Sequence changes in a nanobody designed against glutathione S-transferase

The target is a glutathione S-transferase from Pseudomonadota.

Target sequence: MREIVTFLELYLELTVRELYPEAFFGGKVSDNVKERQLKLLTRYIPAFARLAKFSPYIAGDTFTLADCAAAVHLPLVSSCTKIIYGKDLLADLPVKDYLKTLSERPSVQKVNADRKANTELMLSRNK

Starting nanobody, numbered sequentially along the chain: EVQLVESGGGVVQPGGSLRLSCVASRIDVYLNPMAWYRQTPGNQRDWLATILFDGETGYADSVKGRFTVSRDNAKNTVYLQMNSLRPEDTALYYCRDKDNDYWGQGTLVTVSS

Structure prediction before any mutation:
């Protein structure tokens, strides 16, 4: 559980966040940064795939804090990579079906709506 | 197919306010990066504001502090609250689903005395 949350935040989210100015916020990101982040994601996404279970939850058969983190970060990684690189780099993982299953839970719906205001509080409660 | 329908445009005096709405169908606004753009005749569409899945927002410098993007997930609607409007804000305003590259048809805002 903790290992998956750390990976989502430090290896996936921080890596793709460098692309957000061009992907989402009307700016530009240099080709050197795009190339660097692609190399990192090409290494990190297979490593994430070895940690994630998707059975049916990210860490196994029980809903955990890691699913709250995944519900926030995975859609951003998919969208950002699709916009910047022309291809969803998570396309080979069962992320779409997983996120659909999660989106039907009230706790996941609240995390998605309140991430900016409540992320630290939700994470601290579910350690 | 995705449909985005903007509304709320109109004629307003300088310094006035308007709230634009974008009602989405066949996508969920809380699962897609939604953005507002505007266009004047003969020019490219200019990015104004974006709201992400997690509620994070960002704004172009020209509108920061005057415009606010928000959403209502229950109504599947994205809003653009425009305050302190200026004549240079006169434009056709569009919402966009950036992930799937869908655009609305636009709503006209005219700021004139």
């Amino acid at each position: 559980m903790r290992e998956i949350v750390t990976f989502l935040e430090l290896y996936l989210e921080l890596t793709v966040r460098e692309l957000y100015p061009e992907a989402f916020f009307g700016g530009k990101v240099s080709d050197n940064v795009k190339e660097r982040q692609l190399k990192l994601l090409t290494r990190y996404i297979p490593a994430f795939a070895r940690l994630a279970k998707f059975s049916p939850y990210i860490a196994g058969d029980t809903f955990t804090l890691a699913d709250c983190a995944a519900a926030v970060h995975l859609p951003l990684v998919s969208s950002c990579t699709k916009i910047i690189y022309g291809k969803d780099l998570l396309a080979d993982l069962p992320v779409k079906d997983y996120l659909k299953t999660l989106s039907e839970r009230p706790s996941v719906q609240k995390v998605n709506a309140d991430r900016k205001a409540n992320t630290e509080l939700m994470l601290s409660r579910n350690k | 197919e995705v449909q985005l329908v903007e509304s709320g445009g109109g004629v307003v005096q300088p310094g006035g306010s308007l709230r634009l709405s974008c009602v989405a169908s066949r996508i969920d606004v809380y699962l897609n990066p939604m953005a507002w753009y505007r266009q004047t005749p003969g020019n490219q569409r200019d990015w104004l504001a974006t709201i992400l899945f997690d509620g994070e927002t960002g704004y172009a410098d020209s509108v920061k502090g005057r415009f606010t993007v928000s959403r209502d997930n229950a109504k599947n609607t994205v809003y653009l609250q425009m305050n302190s409007l200026r004549p240079e804000d006169t434009a056709l305003y569009y919402c966009r689903d950036k992930d799937n590259d869908y655009w609305g048809q636009g709503t006209l805002v005219t700021v004139s005395s």

All structures and outcomes here come from computational prediction, and none is measured.

The first variant, P33L+G55E, is predicted to bind much worse than the starting design. In the binder's CDR1, Leu33 keeps the contact that proline makes with target Phe24, and in CDR2, Glu55 rests against target Lys116, which glycine only grazes. Elsewhere, binder Leu52, Glu56 and Asp99 lose their packing against target Tyr20, Phe25 and Ser79, respectively. Proline and glycine both influence backbone shape, so replacing them may unsettle the loops.

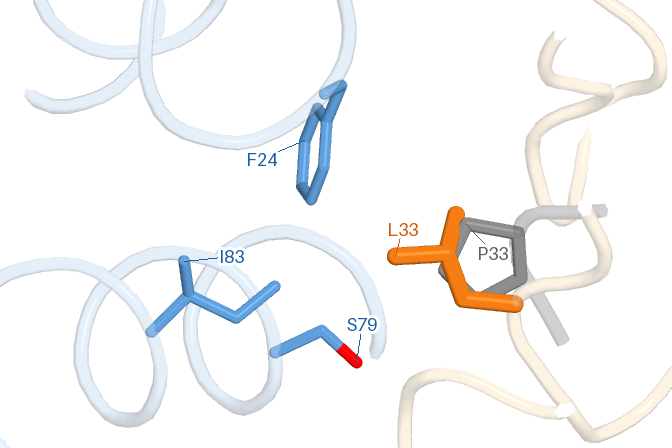
P33L near target Phe24, Ser79 and Ile83, with the old side chain in gray, the new one in orange and target residues in blue. These views use one predicted model apiece and draw its polar contacts as dashes; the text goes by what most predictions agree on, which may be fewer bonds.

L52F+N100Y is also predicted to bind much worse, and it cannot be placed reliably on the target. Binder Leu52 normally sits among target Tyr20, Phe24, Phe25 and Leu76, whereas CDR3 residue Asn100 only brushes target Lys82. Phenylalanine keeps the hydrophobic character at 52, but its rigid ring may not fit the same space.

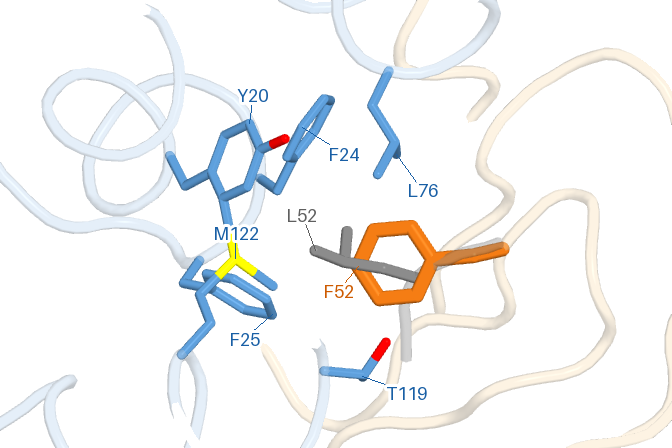
L52F with target Tyr20, Phe24, Phe25 and Leu76.

With L52K+K98E, the prediction is again much worse binding, with no dependable binding mode. Lysine brings a charge to the hydrophobic patch that binder Leu52 occupies. In CDR3, glutamate replaces a lysine that lies against target Phe24 and hydrogen bonds to the backbone of target Ala23, a bond that a carboxylate is poorly suited to donate. Either change could account for the loss.

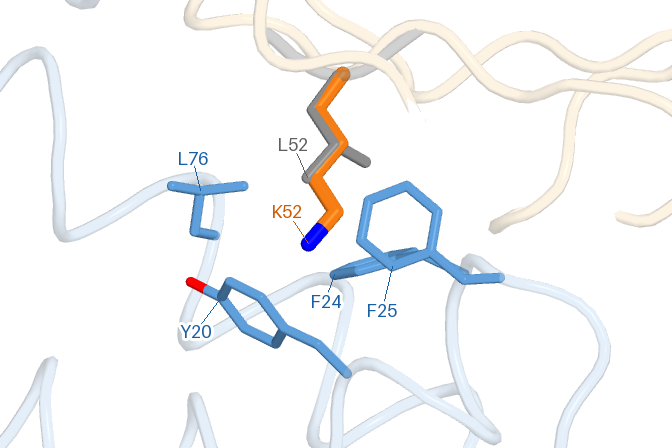
L52K laid onto the earlier design's pose, with target Tyr20, Phe24, Phe25 and Leu76.

D54N+N100Q is predicted to bind about as well as the starting design, which remains the current lead. Binder Asp54 lightly touches target Val72, Leu76 and Lys116, and the neutral Asn54 settles against Leu76. Gln100, like asparagine, just reaches target Lys82. The binder moves, and its Glu56 leaves target Phe25. These conservative changes at peripheral positions appear to be tolerated.

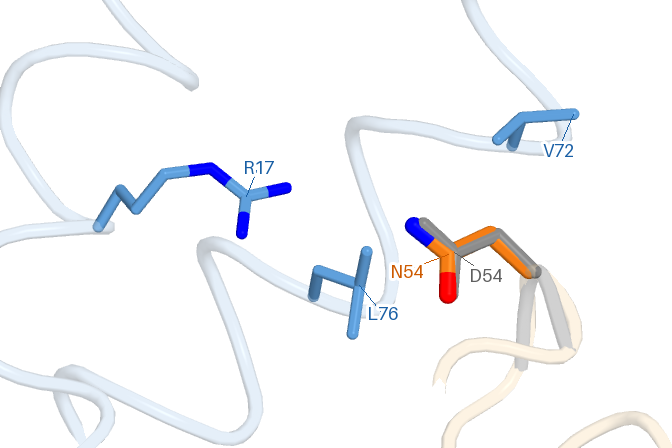
D54N with target Arg17, Val72 and Leu76, the old binder laid onto the new pose.

Much worse binding is predicted for L52M+T57W, whose position on the target is uncertain. Methionine is hydrophobic but longer and more flexible than binder Leu52, and may fill the aromatic patch less snugly. Tryptophan adds considerable bulk where binder Thr57 only skims target Phe25. The two effects cannot be separated.

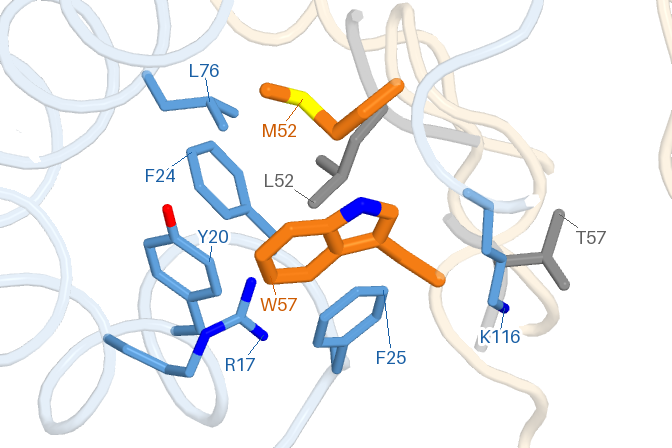
L52M+T57W laid onto the earlier design's pose, with target Tyr20, Phe24, Phe25 and Leu76.

The variant D54E+G58S is predicted to bind much worse. Both CDR2 changes turn marginal contacts into closer ones, Glu54 with target Val72 and Ser58 with target Phe25. However, the binder is displaced: its Leu52 loses target Tyr20 and Leu76, and its Glu56 loses a salt bridge to target Arg17. The new contacts seem to come at the expense of more valuable ones.

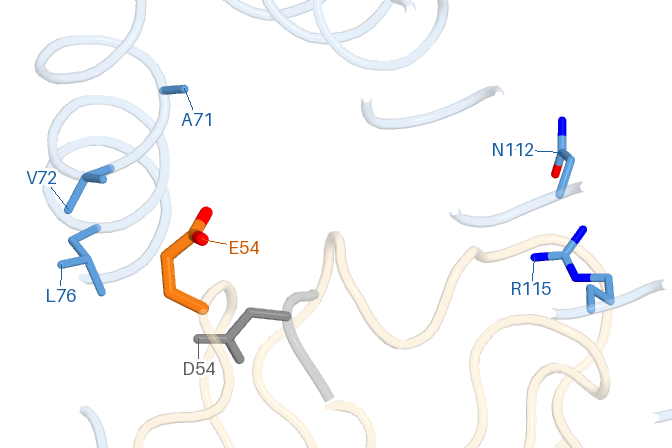
D54E with target Ala71, Val72 and Leu76.

E56K+G58W gives a much worse binding prediction and no trustworthy complex. Binder Glu56 pairs with target Arg17 and lies against target Phe25, so lysine puts a positive charge where it could be repelled. Tryptophan at 58 introduces the largest side chain where glycine already grazes Phe25, and crowding may contribute.

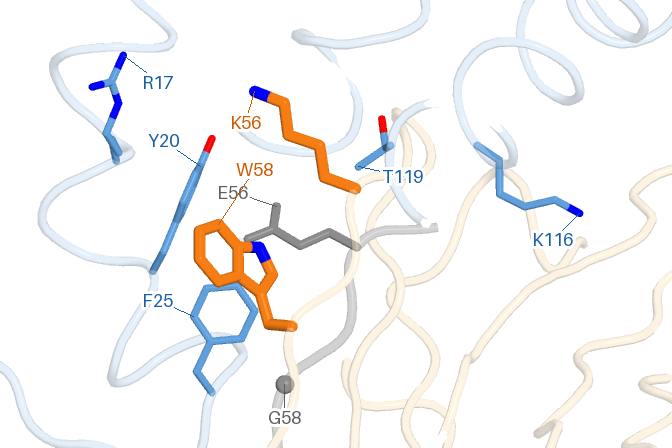
E56K+G58W with target Arg17, Tyr20 and Phe25.

F53Y+E56H is predicted to bind worse. Binder Phe53 lies across target Pro75, Leu76 and Ser79. Tyrosine keeps Pro75 and Leu76, trades Ser79 for target Val72 and hydrogen bonds to the Val72 backbone. His56 lacks the salt bridge to target Arg17 and only brushes target Phe25, and as the binder moves, its Leu52 leaves target Tyr20. The added hydrogen bond apparently does not offset these losses.

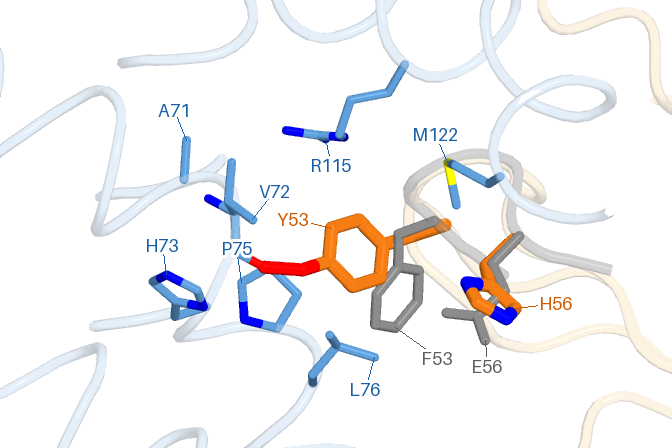
F53Y+E56H with target Val72, Pro75 and Leu76.

For L52F+D99Q, predicted binding is much worse and no binding mode is well defined. Binder Asp99 in CDR3 rests on target Ser79 and hydrogen bonds to it, with a backbone hydrogen bond to target Lys82. The longer, neutral glutamine may not reproduce that arrangement. L52F now fares poorly with two different partners, which suggests that the ring is a poor match for the leucine's site.

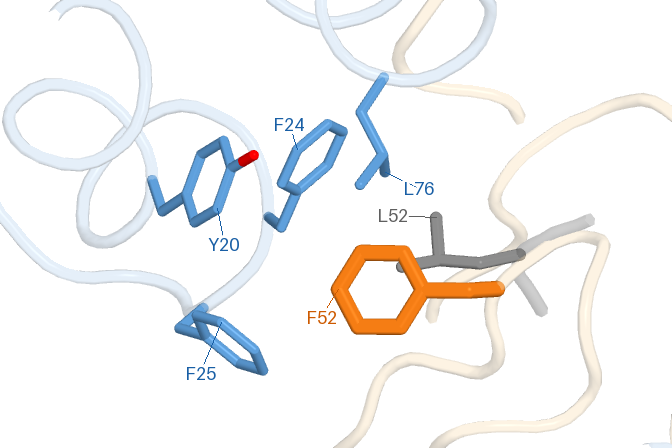
L52F among target Tyr20, Phe24, Phe25 and Leu76.

N32Y+F53T is predicted to bind better and becomes the current lead. In CDR1, Asn32 has no stable target contact, and tyrosine only just reaches target Ser79. The smaller Thr53 keeps target Pro75 but gives up Leu76 and Ser79, and the binder repositions. These contacts do not explain the gain, although they suggest that an aromatic ring is unnecessary at binder position 53.

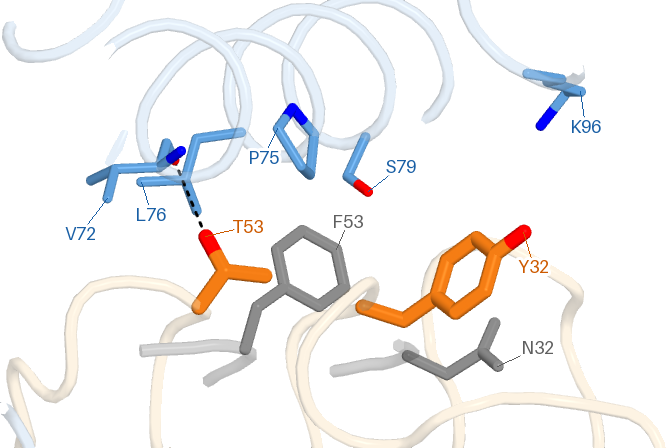
N32Y+F53T with target Val72, Pro75, Leu76 and Ser79.

Made on this new lead, T50I+K98L is predicted to bind much worse and has no reliable placement. Binder Thr50 in CDR2 hydrogen bonds to the backbone of target Phe24 while nestling against Phe24 and Phe25. Isoleucine is similarly branched but lacks the hydroxyl. Leucine likewise cannot make the hydrogen bond from binder Lys98 to the backbone of target Ala23, and it replaces a side chain that now rests on target Ile83.

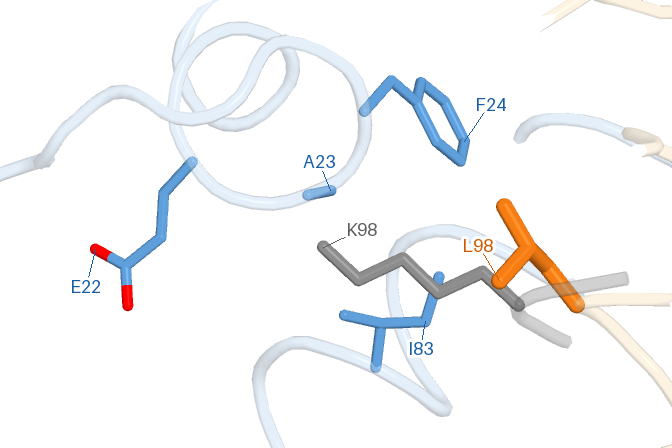
K98L with target Ala23, Phe24 and Ile83.

L31F+K98L is predicted to bind better, and both changes are carried forward. Binder Leu31 in CDR1 only grazes target Pro75, whereas phenylalanine spreads over target Ala71, Pro75, Leu99 and Ser103. With the binder reoriented, Leu98 exchanges the Ala23 hydrogen bond and Ile83 contact for nonpolar contact with target Phe24. Either change may supply the gain. Because K98L is acceptable here, T50I is the likelier cause of the preceding loss.

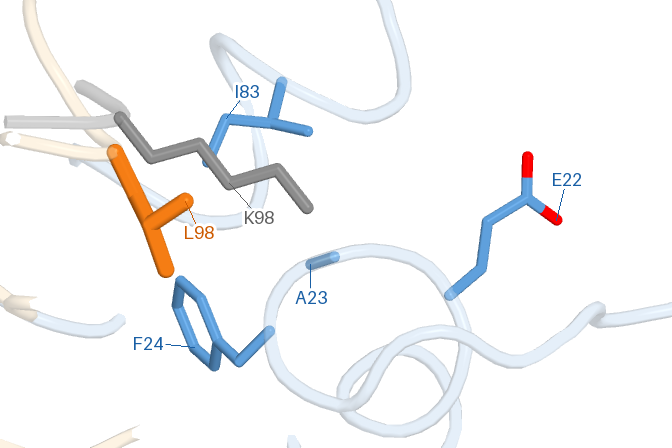
K98L beside target Glu22, Ala23, Phe24 and Ile83.

Predicted binding is essentially unchanged for F31E+E56L, so the current lead stays. Binder Glu31 keeps none of the phenylalanine's contacts, and Leu56 retains target Phe25 without the salt bridge to Arg17. The binder also moves, losing interactions present in the lead: Thr53 no longer hydrogen bonds to the target Val72 backbone or rests on Leu76, and Asp54 no longer pairs with target Arg17. The contacts do not explain the neutral result, which suggests that neither Phe31 nor these salt bridges is essential.

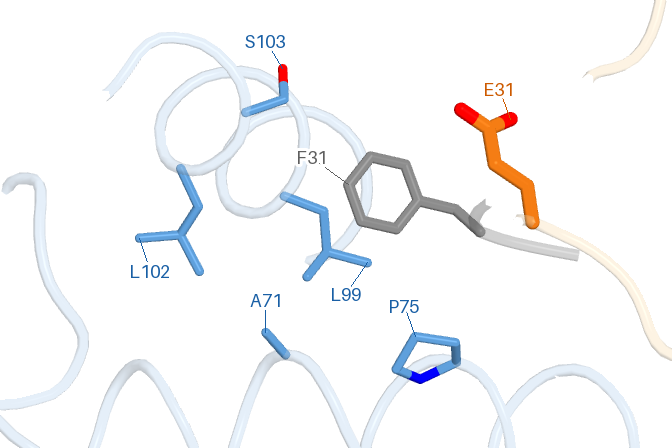
F31E with target Ala71, Pro75, Leu99 and Ser103.

P33H+D54V is predicted to bind worse than the current lead. Binder Pro33 lies against target Phe24 and Ser79, and histidine keeps Phe24 while hydrogen bonding to Ser79. Val54 swaps the Arg17 salt bridge for contact with target Val72. In the altered orientation, binder Phe31 loses target Leu99, Leu52 loses Tyr20, and Thr53 loses its hydrogen bond to Val72. As with P33L, replacing the compact proline may disturb the surrounding fit.

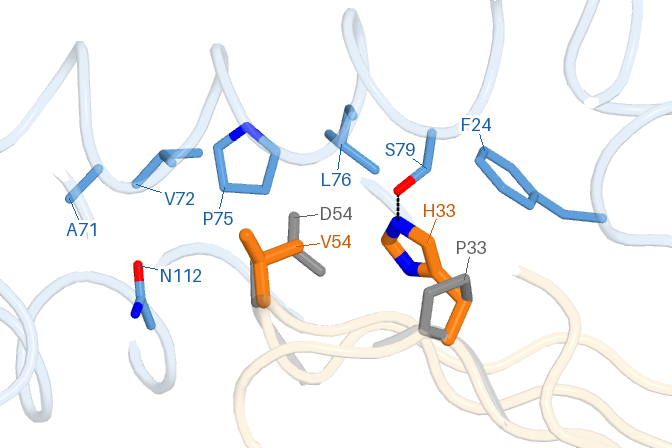
P33H+D54V with target Phe24, Val72 and Ser79, the old binder laid onto the new pose.

Worse binding is also predicted for Y32S+G58Y. Neither tyrosine nor serine at binder position 32 holds a stable target contact here. Tyr58 presses against target Phe25, but the binder moves, separating its Leu52 from target Tyr20 and its Thr53 from Val72 and Leu76. This resembles the G58S variant and suggests that a side chain at 58 pushes CDR2 out of place, though losing Tyr32 could matter indirectly.

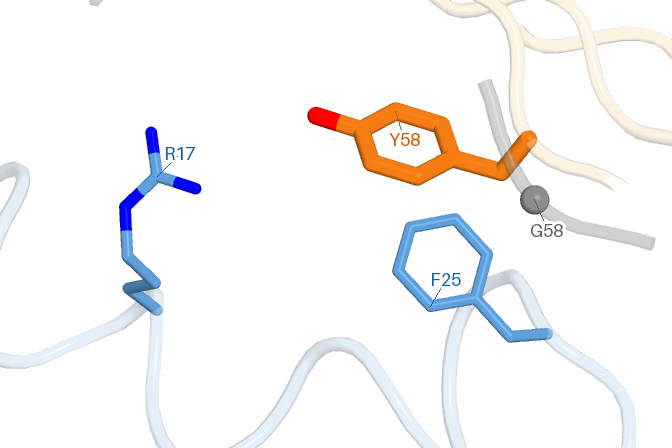
G58Y with target Arg17 and Phe25.

Y30I+D54Y leaves predicted binding about the same and is not kept. Isoleucine in CDR1 drops the contact between binder Tyr30 and target Asn112. Tyr54 replaces the salt bridge to target Arg17 with a hydrogen bond and lays its ring against target Val72 and Leu76. The changes may offset each other, or both positions may simply be permissive.

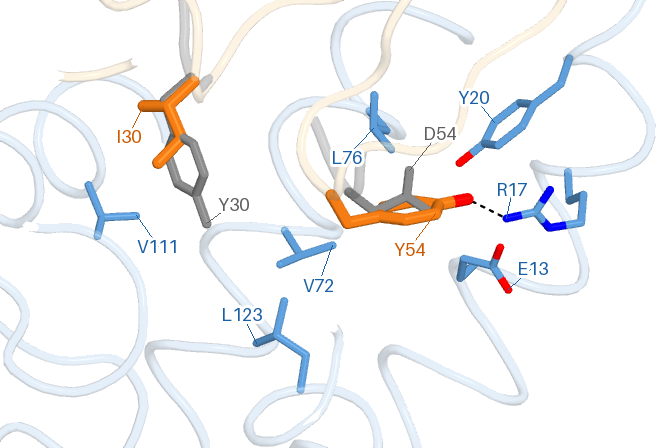
Y30I+D54Y with target Arg17, Val72 and Leu76.

The prediction for T53R+G58I is much worse binding, without a credible docked arrangement. Binder Thr53 hydrogen bonds to the target Val72 backbone and touches Leu76, a largely nonpolar setting that may not accommodate a long, charged arginine. Isoleucine again adds bulk at binder position 58, next to target Phe25.

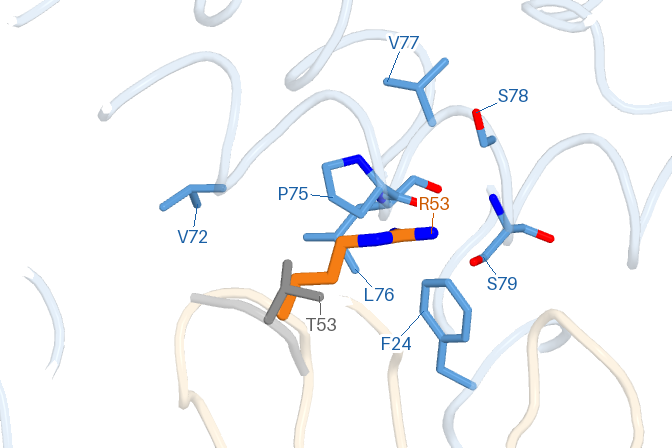
T53R laid onto the earlier design's pose, with target Val72, Pro75 and Leu76.

P33L+G58T is likewise predicted to bind much worse, and its placement is unresolved. Leucine replaces the binder proline that sits against target Phe24 and Ser79, while threonine adds a branched side chain beside target Phe25. Every variant that alters binder position 33 or 58 falls below its lead, consistent with tight limits on size or backbone shape, although each carries a second change.

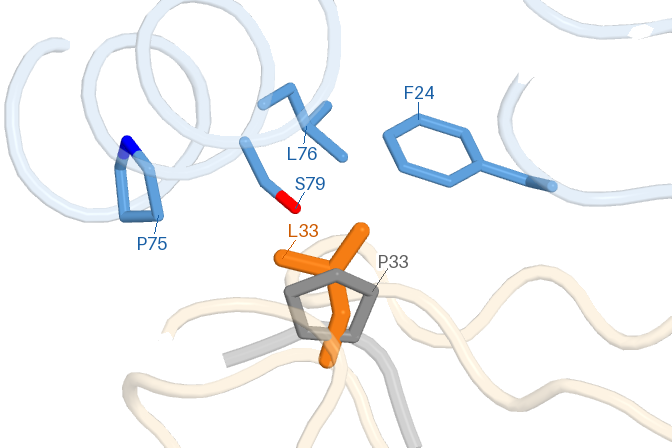
P33L with target Phe24, Pro75, Leu76 and Ser79.

F31E+D101N is predicted to bind better and becomes the current lead. Binder Glu31 gives up the contacts with target Ala71, Pro75, Leu99 and Ser103, and CDR3 position 101 has no stable target contact as either aspartate or asparagine. The binder repositions, with Thr53 releasing target Val72 and Leu76 and Asp54 releasing Arg17. The contacts do not account for the gain. F31E is neutral when paired with E56L, so D101N may help indirectly, or retaining Glu56 may make the difference.

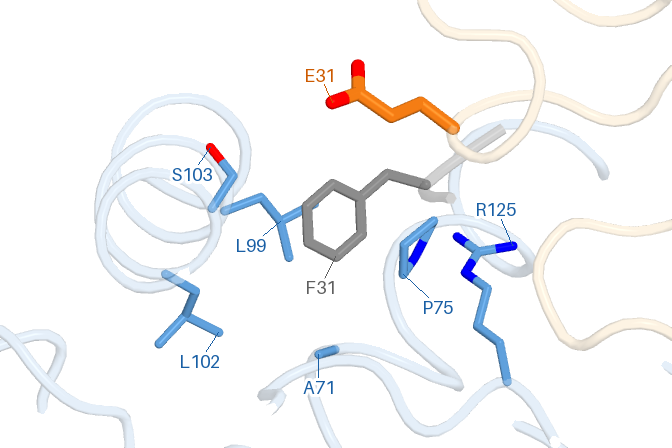
F31E near target Ala71, Pro75, Leu99 and Ser103.

This variant is the best design overall. It differs from the start by L31E+N32Y+F53T+K98L+D101N, is predicted to bind much better, and has a confidently modelled interface.

Final sequence: EVQLVESGGGVVQPGGSLRLSCVASRIDVYEYPMAWYRQTPGNQRDWLATILTDGETGYADSVKGRFTVSRDNAKNTVYLQMNSLRPEDTALYYCRDLDNNYWGQGTLVTVSS

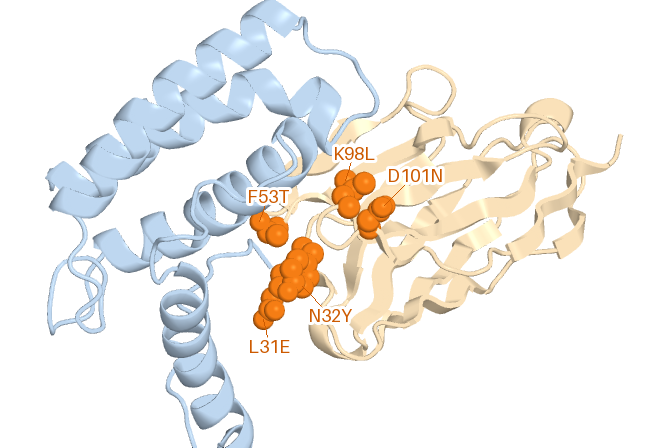
The final complex, with the target in pale blue, the binder in pale orange and side chains that differ from the start as orange spheres.

The predictions favor a binder that closely covers target Phe24, on a helix, and Phe25, in the adjoining loop. Binder Leu52 supplies a medium-sized aliphatic side chain that reaches both rings as well as target Tyr20 and Leu76. Thr50 touches both rings and offers a hydroxyl to the Phe24 backbone. Compact Pro33 and hydrophobic Leu98 also contact Phe24, while framework Trp47, which is never varied, covers target Phe25 and Gly26. At the edges, binder Asp99 hydrogen bonds to target Ser79 and forms a salt bridge with Lys82, and binder Glu56 pairs with target Arg17, although a variant with leucine at 56 is tolerated. A small threonine suits binder position 53, and positions 31 and 54 accept varied chemistry.

The predictions disfavor replacing binder Leu52 or Pro33, removing the Thr50 hydroxyl, adding a side chain at Gly58, and placing a positive charge at 53 or 56. These preferences are inferences, since every variant combines two changes. Across the series, added peripheral contacts do not reliably improve predicted binding, and every variant that pulls binder Leu52 away from target Tyr20 is predicted to bind worse.